# A nanobody against a *Nocardiopsis* phosphopantetheine-binding protein

Target, the *Nocardiopsis* phosphopantetheine-binding protein: MFDKDDVRTRIVEFLGEIYPDRDDISITLRMTDLDSFGIVQLLLALEEHYDVAVLEEMSRFQGEGLEQFADFFSGIGVDTAPAATE

Starting nanobody, numbered sequentially: QVQLQESGGGLVQAGGSLRLSCTASGRVSRLVLMGWFRQAPGKEREFVATVLLVFPNTDYADSVKGRFTISRDNAKNTVYLQMNSLKPEDTAVYYCAALWIDRGGRRKLVIYWGQGTQVTVSS

All structures and binding outcomes were computed rather than measured.

## Round 1: p.Leu33Ile + p.Val54Ile

Binder Leu33 (CDR1) lay against target Ser36 and Val40, and binder Val54 (CDR2) against target Leu55 and Met58. The pair's predicted effect was to reduce binding relative to the parent, the starting design. The isoleucines kept the same partners, while binder Asn57 lost target Ile39. The contacts offered no clear explanation.

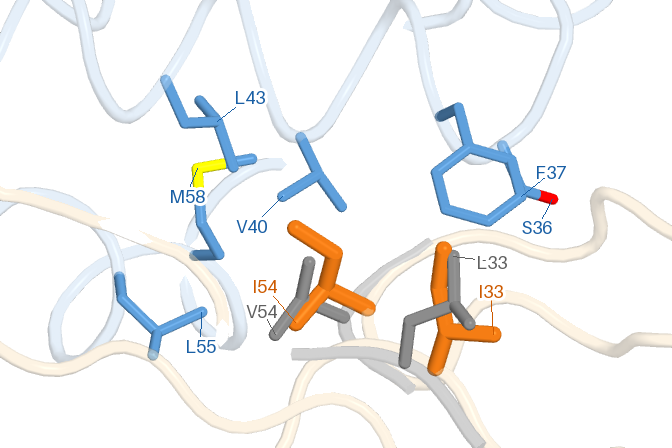
The p.Leu33Ile + p.Val54Ile sites near target Ser36, Val40, Leu55 and Met58, with old side chains gray, new ones orange and target residues blue. Dashes in these pictures mark polar contacts in a single prediction; some don't hold up in repeat predictions, and the text doesn't count them.

## Round 2: p.Val32Leu + p.Val54Ile

Binder Val32 (CDR1) touched target Val40 and Leu55, the latter shared with binder Val54. The variant was a weaker predicted hit than the parent. Leu32 kept its partners, but Ile54 held only target Met58, and binder Leu33, Leu99 and Ile101 lost contacts. The added bulk may have unsettled neighboring packing.

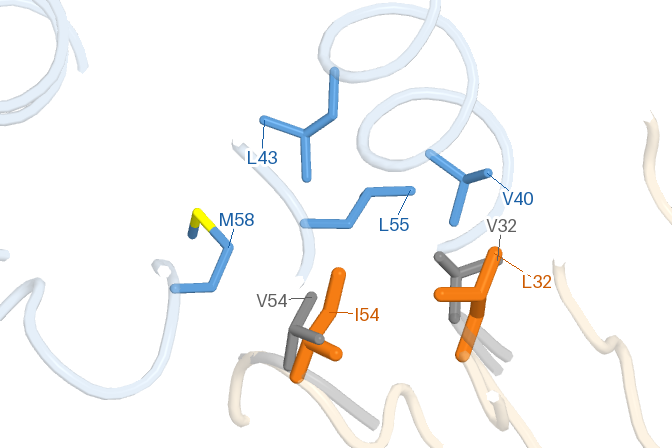
The p.Val32Leu + p.Val54Ile sites beside target Val40, Leu55 and Met58.

## Round 3: p.Leu99Pro

Binder Leu99 (CDR3) rested on target Phe37. The mutation was predicted to weaken binding greatly. Pro99 made no lasting contact, and binder Arg103 lost its salt bridges to target Glu47 and Glu56. Proline's short reach and constrained backbone probably disturbed the loop.

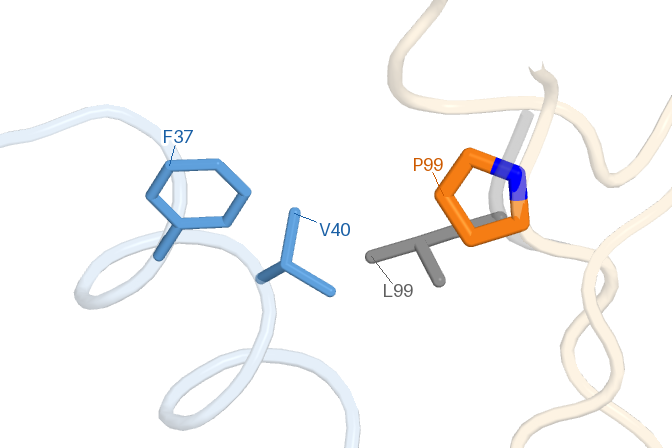
The p.Leu99Pro site with target Phe37 and Val40.

## Round 4: p.Phe55Trp + p.Arg107Asn

Binder Phe55 (CDR2) touched target Met31 and Phe61. Binder Arg107 (CDR3) lay along target Leu44, Glu47 and Glu48, with salt bridges to Glu47 and Asp51. The modelled effect was to improve binding, and this variant became the parent.

Trp55 additionally reached target Thr32 and Met58, whereas Asn107 made only a hydrogen bond to target Glu47. The broader indole plausibly covered the largely nonpolar patch better, although neither mutation was tested alone.

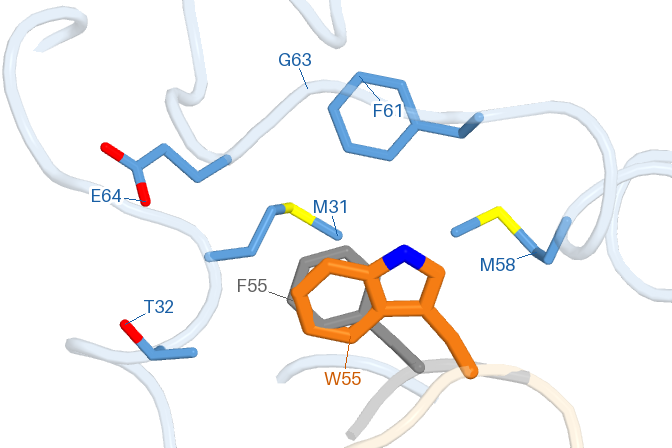
The p.Phe55Trp site among target Met31, Thr32, Met58 and Phe61.

## Round 5: p.Leu99Ile + p.Arg103Lys

Binder Leu99 touched target Phe37, and binder Arg103 (CDR3) paired with target Glu47 and Glu56. The variant was a far weaker predicted hit than the parent. Ile99 lost the aromatic contact, and Lys103 merely lay against target Ala53. Retaining hydrophobicity and charge apparently could not make up for altered side-chain shapes.

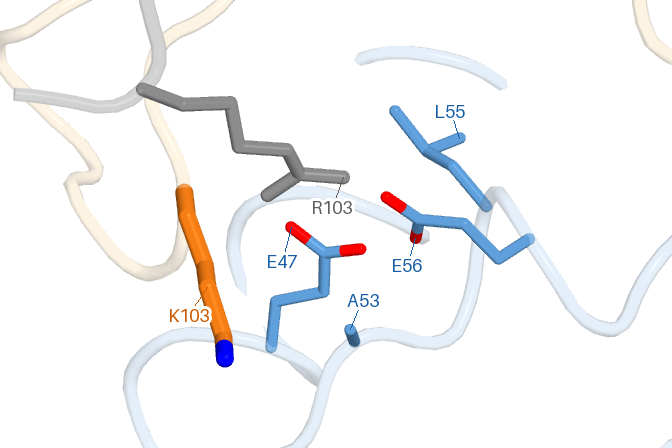
The p.Arg103Lys site near target Glu47, Ala53 and Glu56.

## Round 6: p.Val32Ser + p.Arg103Lys

Binder Val32 met target Val40 and Leu55, while binder Arg103 bridged the glutamates. These mutations were predicted to weaken binding. Ser32 kept its partners, but Lys103 shifted to target Asp51, Val52 and Ala53, forming a salt bridge with the aspartate. Either a hydroxyl in nonpolar surroundings or the loss of arginine's broad guanidinium could have been responsible.

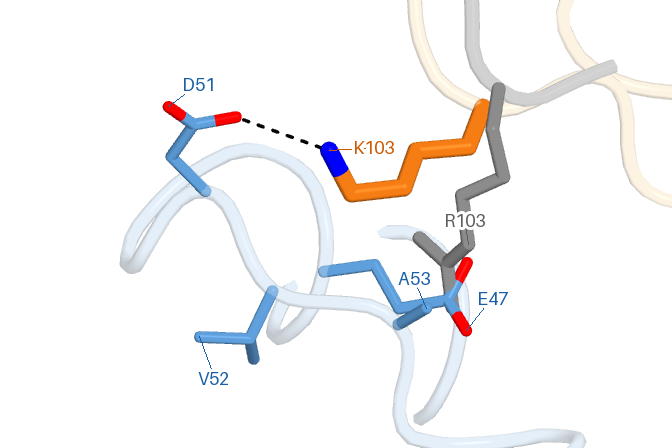
The p.Arg103Lys site near target Glu47, Asp51, Val52 and Ala53, with the old binder laid onto the new pose.

## Round 7: p.Leu109Phe

Binder Leu109 (CDR3) nestled against target Val40 and Leu44. The computed effect was a large reduction in binding. Phe109 retained only Leu44, and binder Trp55 lost target Thr32 and Met58. The rigid ring probably fitted this helical surface poorly and shifted the binder.

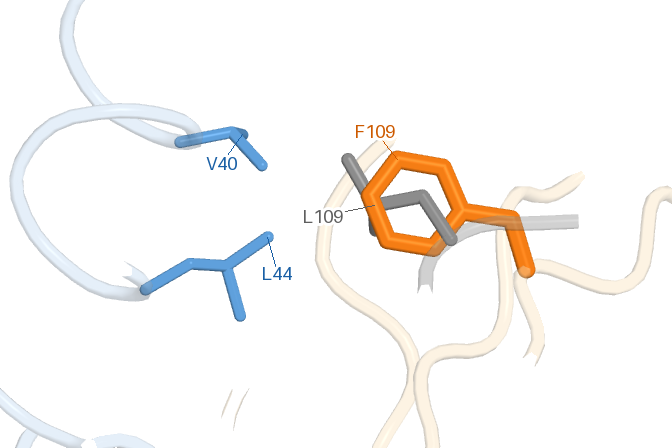
The p.Leu109Phe site against target Val40 and Leu44.

## Round 8: p.Val54Ile + p.Asn57Asp

Binder Val54 touched target Met58. Binder Asn57 (CDR2) contacted target Ile39 and hydrogen-bonded to Ser36 and the Leu34 backbone. The variant was a weaker predicted hit than the parent.

Ile54 kept Met58, but Asp57 lost the backbone bond, and binder Asp59 sat close to target Asp35. Aspartate cannot donate a hydrogen bond as asparagine does, and extra negative charge probably suited this acidic neighborhood poorly.

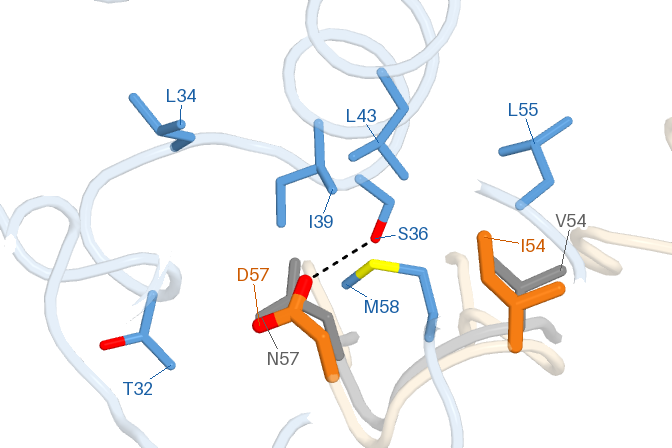
The p.Val54Ile + p.Asn57Asp sites near target Leu34, Ser36, Ile39 and Met58.

## Round 9: p.Leu53Met + p.Asn57His

Binder Leu53 (CDR2) had no persistent target partner, while binder Asn57 engaged target Leu34, Ser36 and Ile39. Binding was predicted to stay about the same, and the parent was kept. Met53 also stayed uninvolved. His57 preserved the hydrogen bonds and added target Thr32 and Asp35, but binder Asp59 lost its bonds to target Ser36, perhaps cancelling any gain.

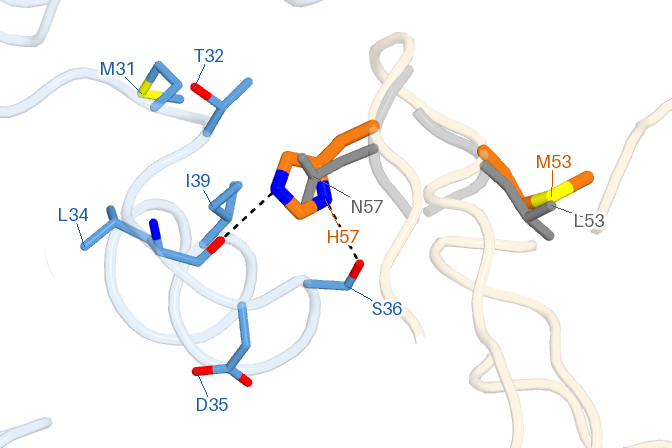
The p.Leu53Met + p.Asn57His sites with target Thr32, Leu34, Asp35 and Ser36.

## Round 10: p.Asn57Leu

Binder Asn57 provided hydrogen bonds to target Leu34 and Ser36. Replacing it did essentially nothing to predicted binding, so the parent remained. Leu57 lay on target Thr32 and Asp35 and bonded to Ser36 through its own backbone. Packing could apparently substitute for side-chain hydrogen bonding here.

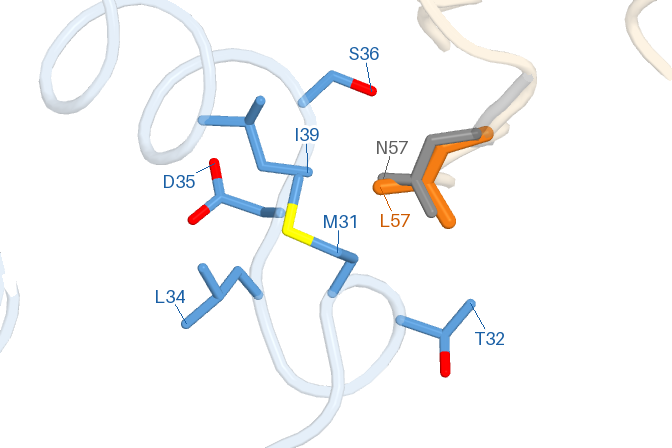
The p.Asn57Leu site beside target Thr32, Asp35 and Ser36.

## Round 11: p.Arg30Lys + p.Arg103His

Binder Arg30 (CDR1) grazed target Glu56, while binder Arg103 formed salt bridges with target Glu47 and Glu56. The variant was a far weaker predicted hit than the parent. Lys30 found no stable partner, and His103 touched Glu56 without pairing charges. Shorter and mostly neutral, histidine was probably a poor match for the glutamates, though Lys30 may have contributed.

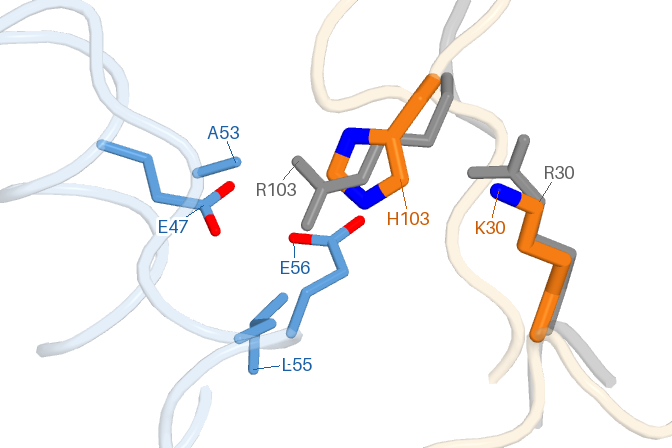
The p.Arg30Lys + p.Arg103His sites near target Glu47 and Glu56.

## Round 12: p.Leu33Ile

In this parent, binder Leu33 touched only target Ser36. The mutation was predicted to strengthen binding and was carried forward. Ile33 reached target Ser36, Phe37 and Val40, suggesting that its branching fitted this helical turn. Its different showing in round 1 could have reflected the accompanying Ile54 or the earlier parent.

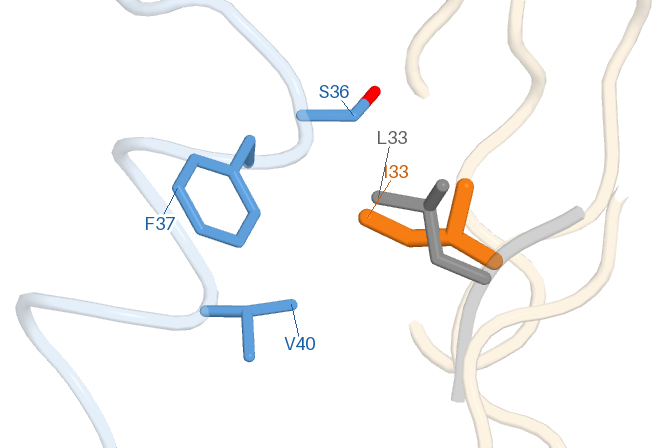
The p.Leu33Ile site against target Ser36, Phe37 and Val40.

## Round 13: p.Asn57His

Binder Asn57 still engaged target Leu34, Ser36 and Ile39. Histidine alone had essentially no predicted effect and was not adopted. His57 kept the Leu34 backbone bond and gained target Thr32, but touched Ser36 without a hydrogen bond, apparently an even trade.

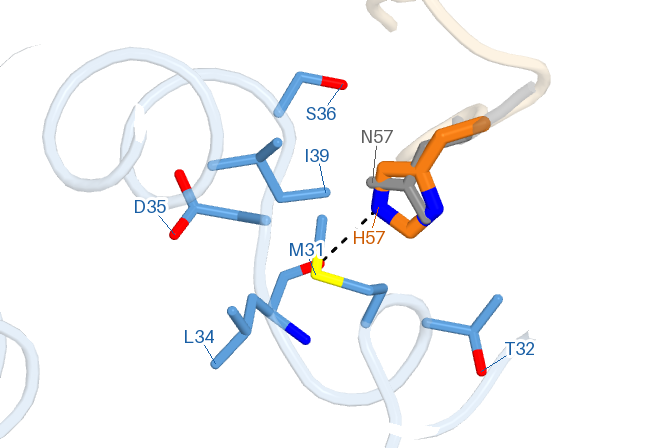
The p.Asn57His site with target Thr32, Leu34, Ser36 and Ile39.

## Round 14: p.Val32Leu + p.Val54Ile

Binder Val32 touched target Val40 and Leu55, and binder Val54 only target Met58. The variant was a stronger predicted hit and became the parent. Leu32 kept its partners, while Ile54 spanned target Leu55 and Met58. Unlike in round 2, neighboring contacts survived, suggesting that the parent, now carrying Ile33, Trp55 and Asn107, accommodated the larger pair better.

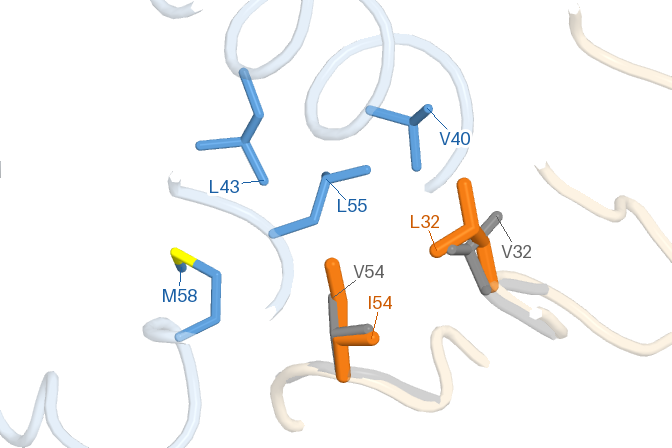
The p.Val32Leu + p.Val54Ile sites near target Val40, Leu43, Leu55 and Met58.

## Round 15: p.Ile101Val + p.Val110Tyr

In CDR3, binder Ile101 lay against target Leu44 and Leu55, while Val110 had no regular partner. The pair was predicted to weaken binding. Neither new residue held a contact. Valine was probably too short to reach the leucines, although an indirect effect of Tyr110 remained possible.

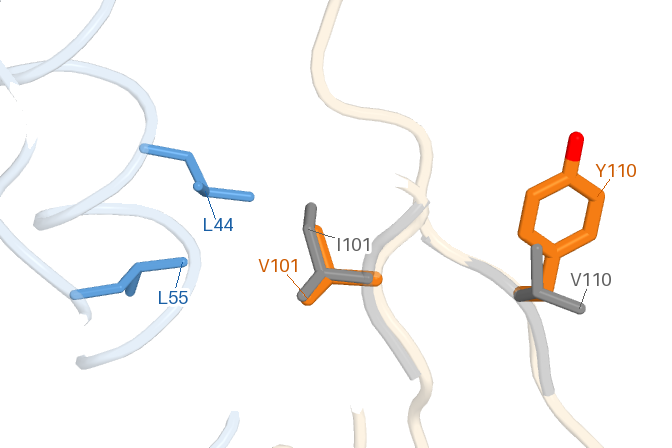
The p.Ile101Val + p.Val110Tyr sites with target Leu44 and Leu55.

## Round 16: p.Asn57Ser + p.Leu99His

Binder Asn57 engaged target Leu34, Ser36 and Ile39, and binder Leu99 touched target Phe37. The modelled effect was to reduce binding. Ser57 only brushed Ser36 and Ile39, while His99 stayed on Phe37. Serine probably offered too little reach for either bonding or packing, though histidine's polarity may also have mattered.

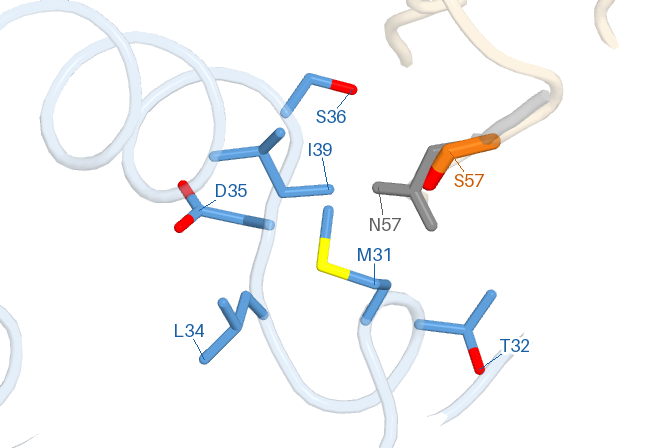
The p.Asn57Ser site near target Leu34, Ser36 and Ile39.

## What the target wants from a binder

The best design came from round 14 and carried p.Val32Leu + p.Leu33Ile + p.Val54Ile + p.Phe55Trp + p.Arg107Asn. Its interface was confidently modelled, and its predicted binding far exceeded that of the start.

Final sequence: QVQLQESGGGLVQAGGSLRLSCTASGRVSRLLIMGWFRQAPGKEREFVATVLLIWPNTDYADSVKGRFTISRDNAKNTVYLQMNSLKPEDTAVYYCAALWIDRGGRNKLVIYWGQGTQVTVSS

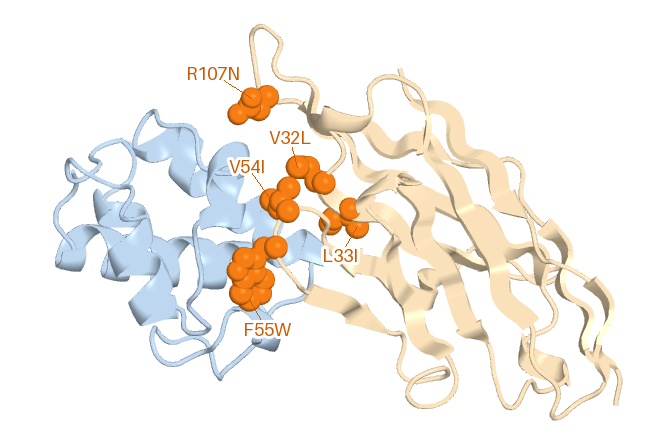
The final complex, with the target pale blue, the binder pale orange and side chains differing from the start as orange spheres.

The predictions favored closely fitted aliphatic side chains at binder positions 32, 33, 54, 99, 101 and 109, covering target Phe37, Val40, Leu44, Leu55 and Met58. Beside these, they favored a broad aromatic at binder position 55 against target Met31 and Phe61.

At the polar margins, the preferred design paired binder Arg103 with target Glu47 and Glu56, supported by binder Arg30 and Asn107. Binder Asp59 hydrogen-bonded to target Ser36, and nearby binder position 57 accepted asparagine, histidine or leucine.

The predictions disfavored proline at binder position 99 and phenylalanine at 109. With less certainty, because the mutations came in pairs, they also disfavored other replacements of Leu99, replacing Arg103, shortening Ile101, serine at 32, and aspartate or serine at 57. Modest aliphatic changes depended on their surroundings, so those rejected in one parent merited testing in another.